Engineer: The binder covers a patch of strands and the edge of a helix on a bacterial archease domain-containing protein.

Target: MHELFEHTADLGLRATAPALDALFAEVAACLVSAMVEDPARVQPAQELQIEIAGADREFLLFDWLKELLLRFETDRMLFASFDVRVGEAGLTATVRGESFDPDRHTFAHEVKAITYHELKVIEVDGAWLAEVIVDI

Starting antibody Fv: VH: EVQLVESGGGLVQPGGSLRLSCAASGFTSLLAWIHWVRQAPGKGLEWVASIFLYDGETYYADSVKGRFTISADTSKNTAYLQMNSLRAEDTAVYYCARMDFIEDVSGLQYWGQGTLVTVSS VL: DIQMTQSPSSLSASVGDRVTITCRASQSVKDYLAWYQQKPGKAPKLLIYSASSLQSGVPSRFSGSRSGTDFTLTISSLQPEDFATYYCQQNFLNPWTFGQGTKVEIK

Predicted starting complex, target first:
Amino acid sequence: MHELFEHTADLGLRATAPALDALFAEVAACLVSAMVEDPARVQPAQELQIEIAGADREFLLFDWLKELLLRFETDRMLFASFDVRVGEAGLTATVRGESFDPDRHTFAHEVKAITYHELKVIEVDGAWLAEVIVDI
Amino acid sequence: EVQLVESGGGLVQPGGSLRLSCAASGFTSLLAWIHWVRQAPGKGLEWVASIFLYDGETYYADSVKGRFTISADTSKNTAYLQMNSLRAEDTAVYYCARMDFIEDVSGLQYWGQGTLVTVSS
Amino acid sequence: DIQMTQSPSSLSASVGDRVTITCRASQSVKDYLAWYQQKPGKAPKLLIYSASSLQSGVPSRFSGSRSGTDFTLTISSLQPEDFATYYCQQNFLNPWTFGQGTKVEIK
């Protein structure tokens, strides 16, 4: 489950999941929901592989979201699904999406950057919680 | 067998104070929102305040900011609404409600029975 | 704050009628919209979450849909126990605001 929250002039992403793999997928879905009005209209038409090194969970989450944002900024790529495997030395992911199509997709927020502000990945009550502030 | 029970309602004069309690049982997660929602006699629902139990993050309706304080004591499974500088327009049934963030249901699933607050001379 | 405007404020219908209640958000709330039923003297009950997902134990005659910032609660065949007031609520951004309510009366 994920939600958005207001943080001063910026926007917060919050997600929970039973495992780290699912958490990283859920935060990615949350990012897409911040960027477009109707994430369900993003089709899983194209597939790509992402590999990110890093042992620190919080910096790994930052780099994960930054990679997705970079793909949008450079290729206008929006993502519909995320198959993520988080290990001790990094993550691998299969992501599926499509290029932005103004007939099908409507922007919500212009996400300018992922930030380190209040960045967390923690285990609480047998589940995982992530929170990230993004610049808009 | 989860339950929310409000208490602490009553008659109070304008300018007075009351503290409402919301006792929870059968819940185990701090990844949850507690809300206070009020309903004036014959009127609709009005959101009042929220708290995220894990970190104590709070939000307030403009109509109560500076007068009301939401808090929680997670060791007692109880949330509170401290109401100060009460006005006649604060007269309502006050409900506590809960959304468990990990249950993947984006809505207020759990509600108490309500407690009546009457602000009158 | 995000304003939620419900329409109509009240209606009367017969058992078996199809009833439609609408709710409009003042800005996008995505699918973060819930519908509640409240009977006199009772706490509200969650019917629909995420715009269209049916809460467990709610009869299948209830459904929800979204078109942009317009949301619809539909009761496909009104039953006597559906006499109640219905509220929408957005839970996209705090404050999580309610609509003003729609009272459904059985003729």
């Amino acid at each position: 489950m994920h939600e958005l929250f207001e943080h001063t002039a910026d926007l917060g992403l919050r997600a929970t999941a039973p495992a780290l793999d699912a958490l990283f997928a859920e935060v990615a879905a949350c990012l897409v929901s911040a960027m477009v009005e109707d994430p369900a209209r993003v089709q899983p038409a194209q597939e790509l592989q992402i590999e990110i090194a890093g042992a620190d969970r919080e910096f790994l989450l930052f780099d994960w979201l930054k990679e997705l944002l970079l793909r949008f900024e450079t290729d206008r790529m929006l993502f519909a699904s995320f198959d993520v495997r988080v290990g001790e030395a990094g993550l691998t992911a299969t992501v599926r999406g499509e290029s932005f199509d103004p007939d099908r997709h409507t922007f919500a927020h212009e996400v300018k950057a992922i930030t380190y502000h209040e960045l967390k990945v923690i285990e609480v009550d047998g589940a995982w919680l992530a929170e990230v502030i993004v610049d808009i | 067998e989860v339950q929310l029970v409000e208490s602490g309602g009553g008659l109070v004069q304008p300018g007075g104070s009351l503290r409402l309690s919301c006792a929870a049982s059968g819940f185990t997660s701090l990844l949850a929102w507690i809300h206070w929602v009020r309903q004036a006699p014959g009127k609709g629902l009005e959101w009042v305040a929220s708290i995220f139990l894990y970190d104590g993050e709070t939000y307030y309706a403009d109509s109560v900011k500076g007068r009301f304080t939401i808090s929680a004591d997670t060791s007692k499974n109880t949330a509170y609404l401290q109401m100060n500088s009460l006005r006649a327009e604060d007269t309502a049934v006050y409900y506590c409600a809960r959304m468990d963030f990990i249950e993947d249901v984006s809505g207020l699933q759990y509600w108490g029975q309500g407690t009546l607050v009457t602000v009158s001379s | 704050d995000i304003q939620m405007t419900q329409s109509p404020s009240s209606l009367s219908a017969s058992v078996g009628d199809r009833v439609t209640i609408t709710c409009r958000a003042s800005q996008s709330v995505k699918d973060y919209l819930a519908w509640y039923q409240q009977k006199p003297g009772k706490a509200p009950k969650l019917l629909i979450y995420s715009a269209s997902s049916l809460q467990s134990g709610v009869p299948s005659r209830f459904s929800g849909s979204r078109s942009g910032t317009d949301f619809t609660l539909t009761i496909s065949s009104l039953q006597p126990e559906d006499f109640a007031t219905y509220y929408c609520q957005q839970n996209f951004l705090n404050p999580w605001t309610f609509g003003q309510g729609t009272k459904v009366e059985i003729k």

What holds them together?

Analyst: The heavy chain lies across the strands around Arg14 and Val124, while the light chain meets Leu4 and acidic Glu37 and Asp38. All structures and outcomes here are computed, with nothing measured. H: and L: mark the binder's chains, each numbered sequentially, and unprefixed residues are the target's. Each candidate is compared with the template, the best design so far.

Engineer: Should I expect H:E57Y/H:F101Y to change binding?

Analyst: Yes, the prediction is far worse. H:Glu57 forms a salt bridge with Arg14, and H:Phe101 packs against Met1 through Glu3 and Arg14 through Thr16. The candidate has no reliable pose, leaving the cause unclear.

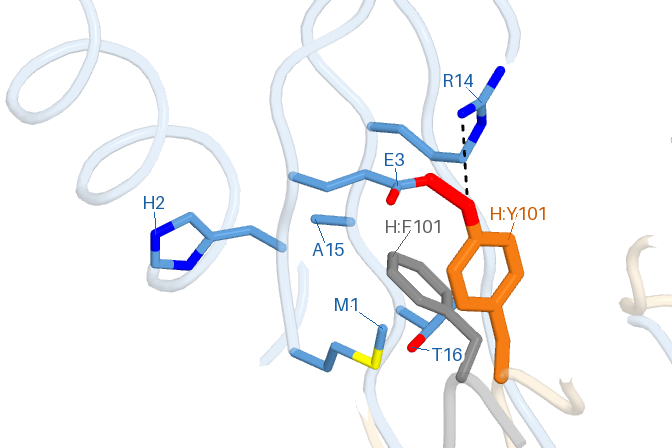
H:F101Y near Met1, Arg14 and Thr16, with the old side chain gray, the new orange and target residues blue. Dashes in these pictures mark polar contacts in a single prediction; the discussion ignores those that don't recur across predictions.

Engineer: Before I order H:Y54M/L:S28R, does it hurt?

Analyst: Yes, predicted binding suffers badly. H:Tyr54 covers hydrophobic Ile122, Val124 and Leu129, and L:Ser28 hydrogen-bonds to Glu37. The replacements cannot be placed with confidence.

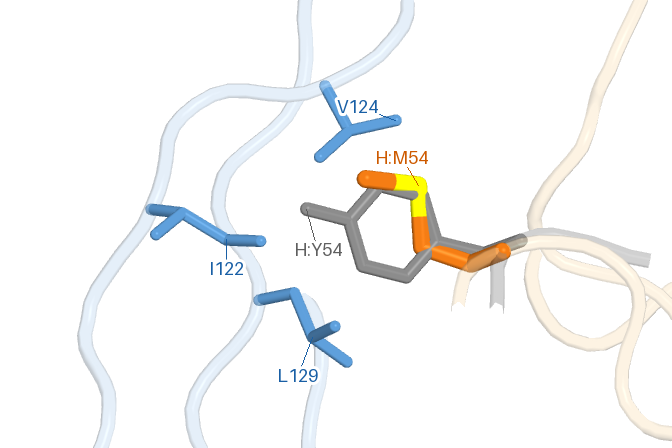
H:Y54M beside Ile122, Val124 and Leu129.

Engineer: Briefly, what does H:F101M/L:D31N do?

Analyst: It greatly boosts predicted binding and becomes the template. Flexible H:Met101 keeps most of the ring's packing and gains a backbone hydrogen bond to Thr16. In CDR-L1, L:Asn31 replaces a like-charge encounter with Asp38 by a hydrogen bond, plausibly relieving repulsion. Either substitution could be responsible.

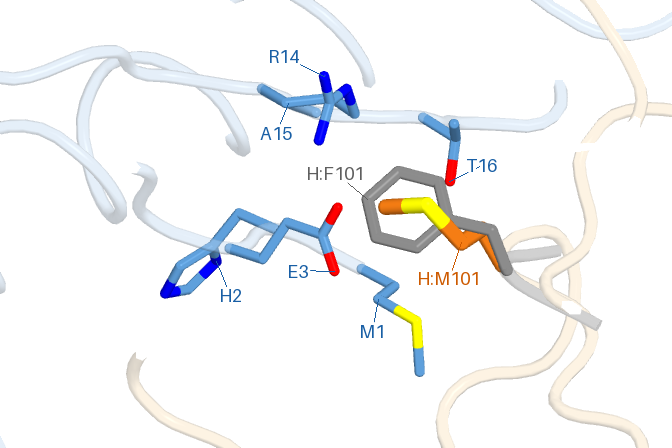
H:F101M among Met1, Glu3, Arg14 and Thr16.

Engineer: Would H:Y54K/L:N31Y leave binding intact?

Analyst: No, it is modelled as much weaker. H:Lys54 retains only Val124, and its charge probably suits that hydrophobic patch poorly. L:Tyr31 reaches His2 and Pro39 but gives up the Asp38 bond.

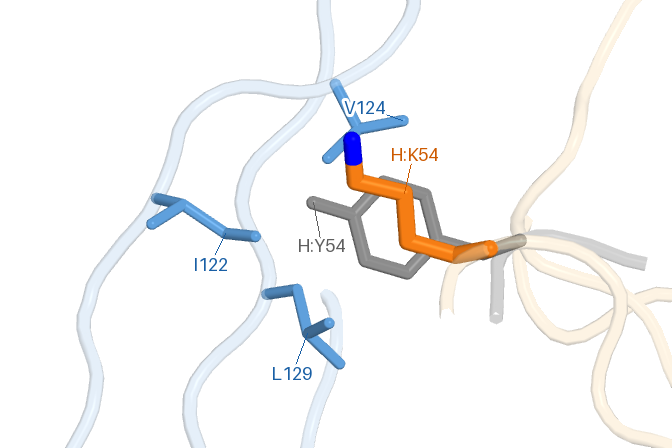
H:Y54K against Ile122, Val124 and Leu129.

Engineer: Is there any harm in H:L30E/H:V105I?

Analyst: No, it is predicted to be essentially neutral, so the template stays. H:Glu30 brings a like charge near Asp125 but keeps the hydrogen bond, which uses the binder's backbone. H:Ile105, like valine, only grazes Met1.

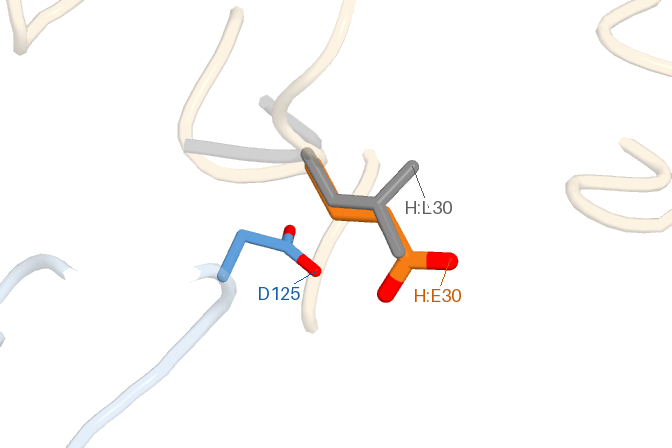
H:L30E next to Asp125.

Engineer: How does H:I102L/L:Y32W affect binding?

Analyst: It improves the prediction, and both substitutions carry forward. In CDR-H3, H:Leu102 settles against Thr16, Ala17 and Ala127, where isoleucine makes only glancing contact. L:Trp32 trades a hydrogen bond to Ser33 for broad packing on His2, Leu4 and Ser33. L:Lys30 also gains bonds to the backbone of Ser33 and Ala34.

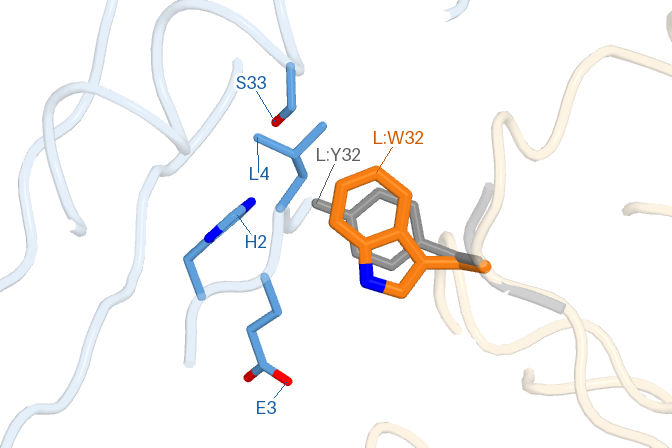
L:Y32W beside His2, Leu4 and Ser33.

Engineer: Should I expect a change from L:K30L/L:W32Y?

Analyst: Yes, a large predicted loss. L:Leu30 rests on Glu37 but has no amine to continue those backbone bonds. The smaller L:Tyr32 merely brushes the tryptophan's partners, and L:Phe92 loses its packing on Leu4.

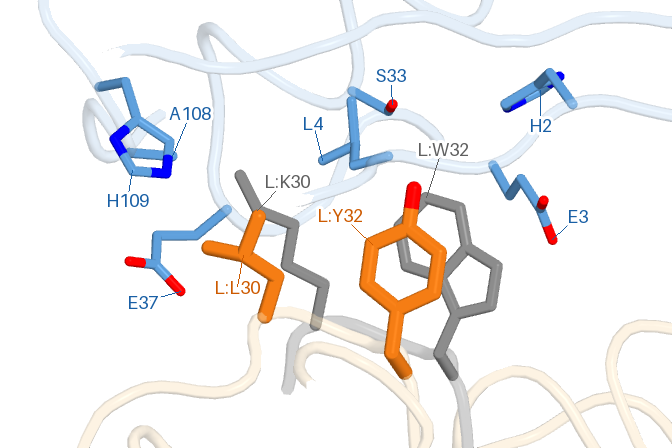
L:K30L/L:W32Y around Leu4, Ser33 and Glu37.

Engineer: Does H:Y54F/H:L102V cost anything?

Analyst: Yes, computed binding falls. H:Phe54 keeps the tyrosine's hydrophobic partners, whereas the shorter H:Val102 hardly reaches Thr16 and Ala127. That points to valine, though the missing hydroxyl could also matter.

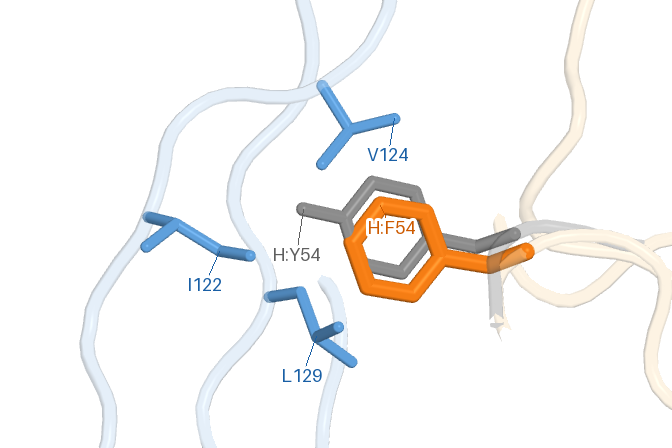
H:Y54F over Ile122, Val124 and Leu129.

Engineer: What about H:Y59W/L:S28D?

Analyst: It sharply erodes predicted binding. L:Asp28 swaps serine's hydrogen bond for a negative charge beside Glu37, a likely repulsion. H:Trp59, like the tyrosine, only skims Glu6.

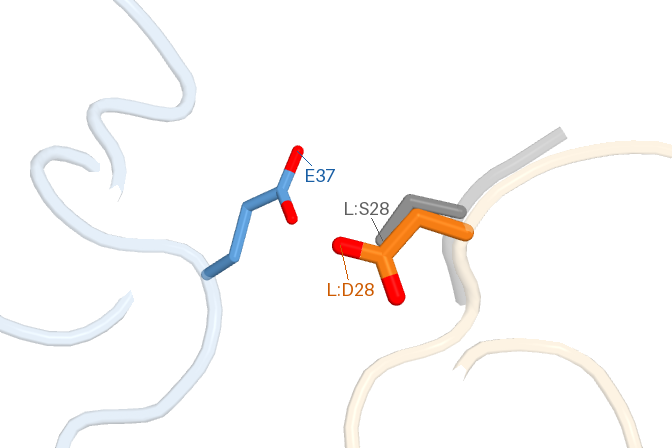
L:S28D facing Glu37.

Engineer: Does binding hold with H:M101Y/L:F92M?

Analyst: No, it is predicted to be far poorer. The substitutions remove methionine from between Glu3 and Thr16 and a ring from Leu4, and no trustworthy pose emerges. Both candidates with H:Tyr101 behave this way, suggesting a poor fit, although each carries another substitution.

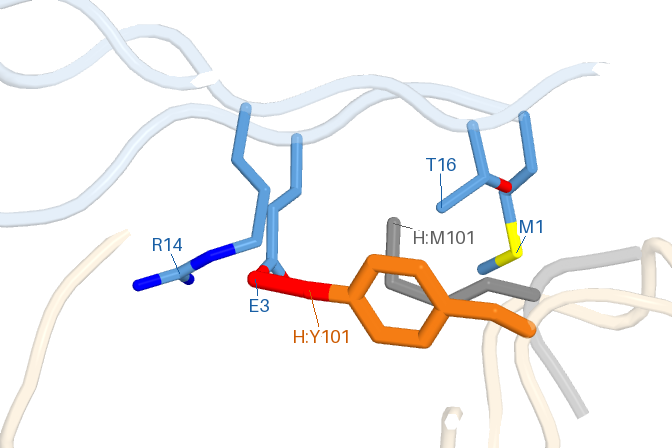
H:M101Y near Met1, Glu3, Arg14 and Thr16.

Engineer: Would ordering H:L102N/L:N31Y set us back?

Analyst: Yes, expected binding drops. Polar H:Asn102 loses leucine's close packing on Thr16, Ala17 and Ala127. L:Tyr31 again exchanges the Asp38 bond for His2 and Pro39.

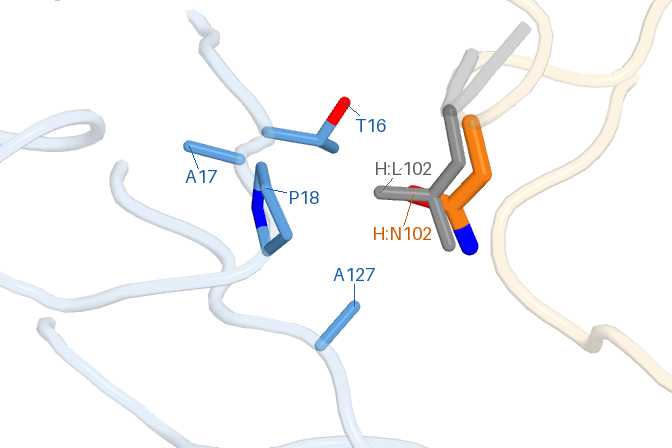
H:L102N beside Thr16, Ala17 and Ala127.

Engineer: What is the effect of H:L102I/L:F92L?

Analyst: It weakens modelled binding. H:Ile102 only grazes Thr16 and Ala127, so leucine's shape seems to matter beyond its hydrophobicity. L:Leu92 largely loses the phenylalanine's contact with Leu4, and the bond from L:Asn31 to Asp38 disappears.

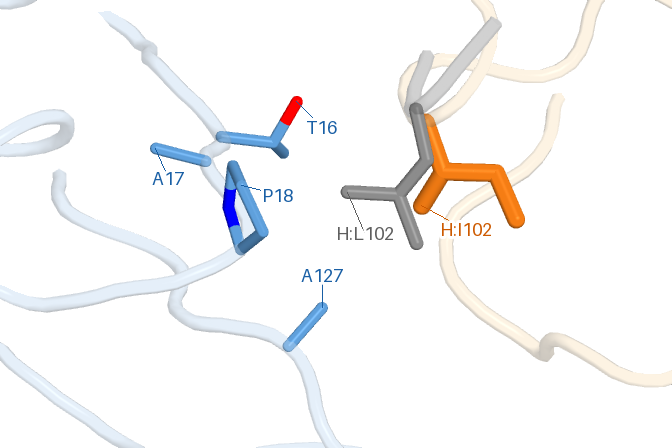
H:L102I near Thr16, Ala17 and Ala127.

Engineer: Will H:M99R/L:W32F shift binding?

Analyst: Yes, the prediction worsens greatly. H:Arg99 gains a salt bridge with Glu3 but surrenders methionine's packing on Met1. L:Phe32 scarcely meets Leu4, apparently too small to span the tryptophan's site.

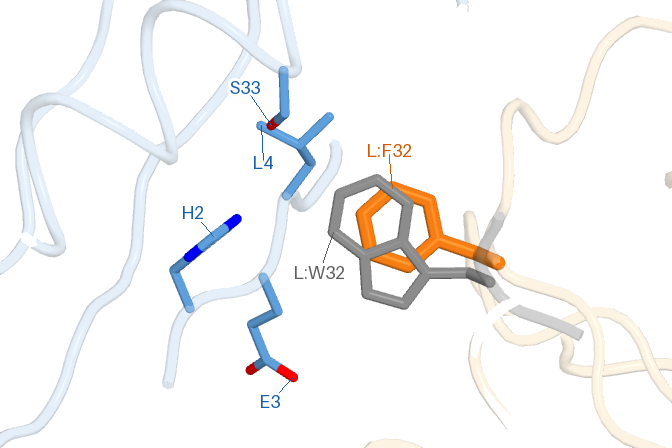
L:W32F beside His2, Leu4 and Ser33.

Engineer: Is there a penalty for H:Y54L/L:F92Y?

Analyst: Yes, predicted binding declines. H:Leu54 holds only Val124, suggesting that it takes a ring to cover this patch. L:Tyr92 keeps Leu4 and adds a hydrogen bond to His109, yet the pair still falls short.

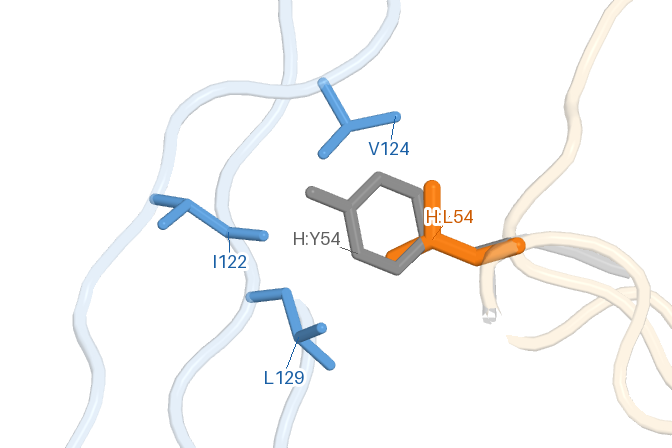
H:Y54L against Ile122, Val124 and Leu129.

Engineer: How does L:L93F/L:N94H change things?

Analyst: It strengthens predicted binding and becomes the template. In CDR-L3, L:Phe93 extends leucine's packing on Phe5 and Glu6 to Leu4 and Leu11. L:His94, like asparagine, just brushes Glu6, so the larger hydrophobic surface is the likelier cause, though it is not isolated.

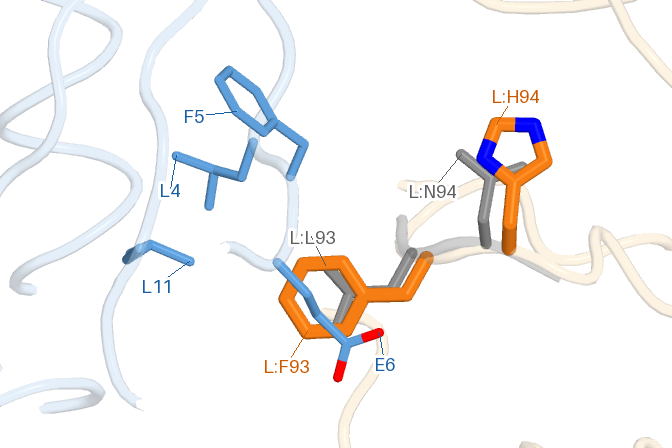
L:L93F/L:N94H near Leu4, Phe5, Glu6 and Leu11.

Engineer: Which design is best overall?

Analyst: The one with H:F101M/H:I102L/L:D31N/L:Y32W/L:L93F/L:N94H, which has a confidently modelled interface and is predicted to bind far better than the start.

Final sequence: VH: EVQLVESGGGLVQPGGSLRLSCAASGFTSLLAWIHWVRQAPGKGLEWVASIFLYDGETYYADSVKGRFTISADTSKNTAYLQMNSLRAEDTAVYYCARMDMLEDVSGLQYWGQGTLVTVSS VL: DIQMTQSPSSLSASVGDRVTITCRASQSVKNWLAWYQQKPGKAPKLLIYSASSLQSGVPSRFSGSRSGTDFTLTISSLQPEDFATYYCQQNFFHPWTFGQGTKVEIK

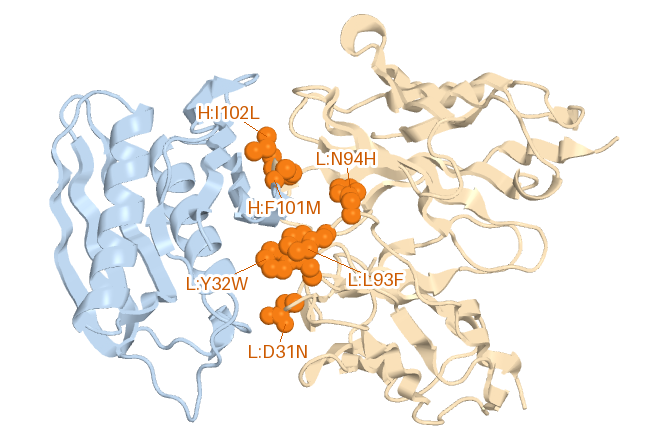
The final complex, with the target pale blue, the binder pale orange and changed side chains as orange spheres.

Engineer: So what does this target want?

Analyst: The predictions favor close hydrophobic packing on the strands: tyrosine at H:54 over Ile122, Val124 and Leu129, methionines at H:99 and H:101 by Met1, and leucine at H:102 against Thr16 and Ala127. Around Leu4, they favor tryptophan at L:32 and phenylalanines at L:92 and L:93.

The polar positions appear to need matched partners: H:Glu57 for Arg14, L:Ser28 for Glu37, L:Asn31 for Asp38, and L:Lys30 for the backbone at the helix end. With the caution that every substitution comes paired, the predictions argue against acids at L:28 and L:31, tyrosine at H:101 or L:31, non-aromatic residues at H:54, and smaller side chains at L:32 or H:102.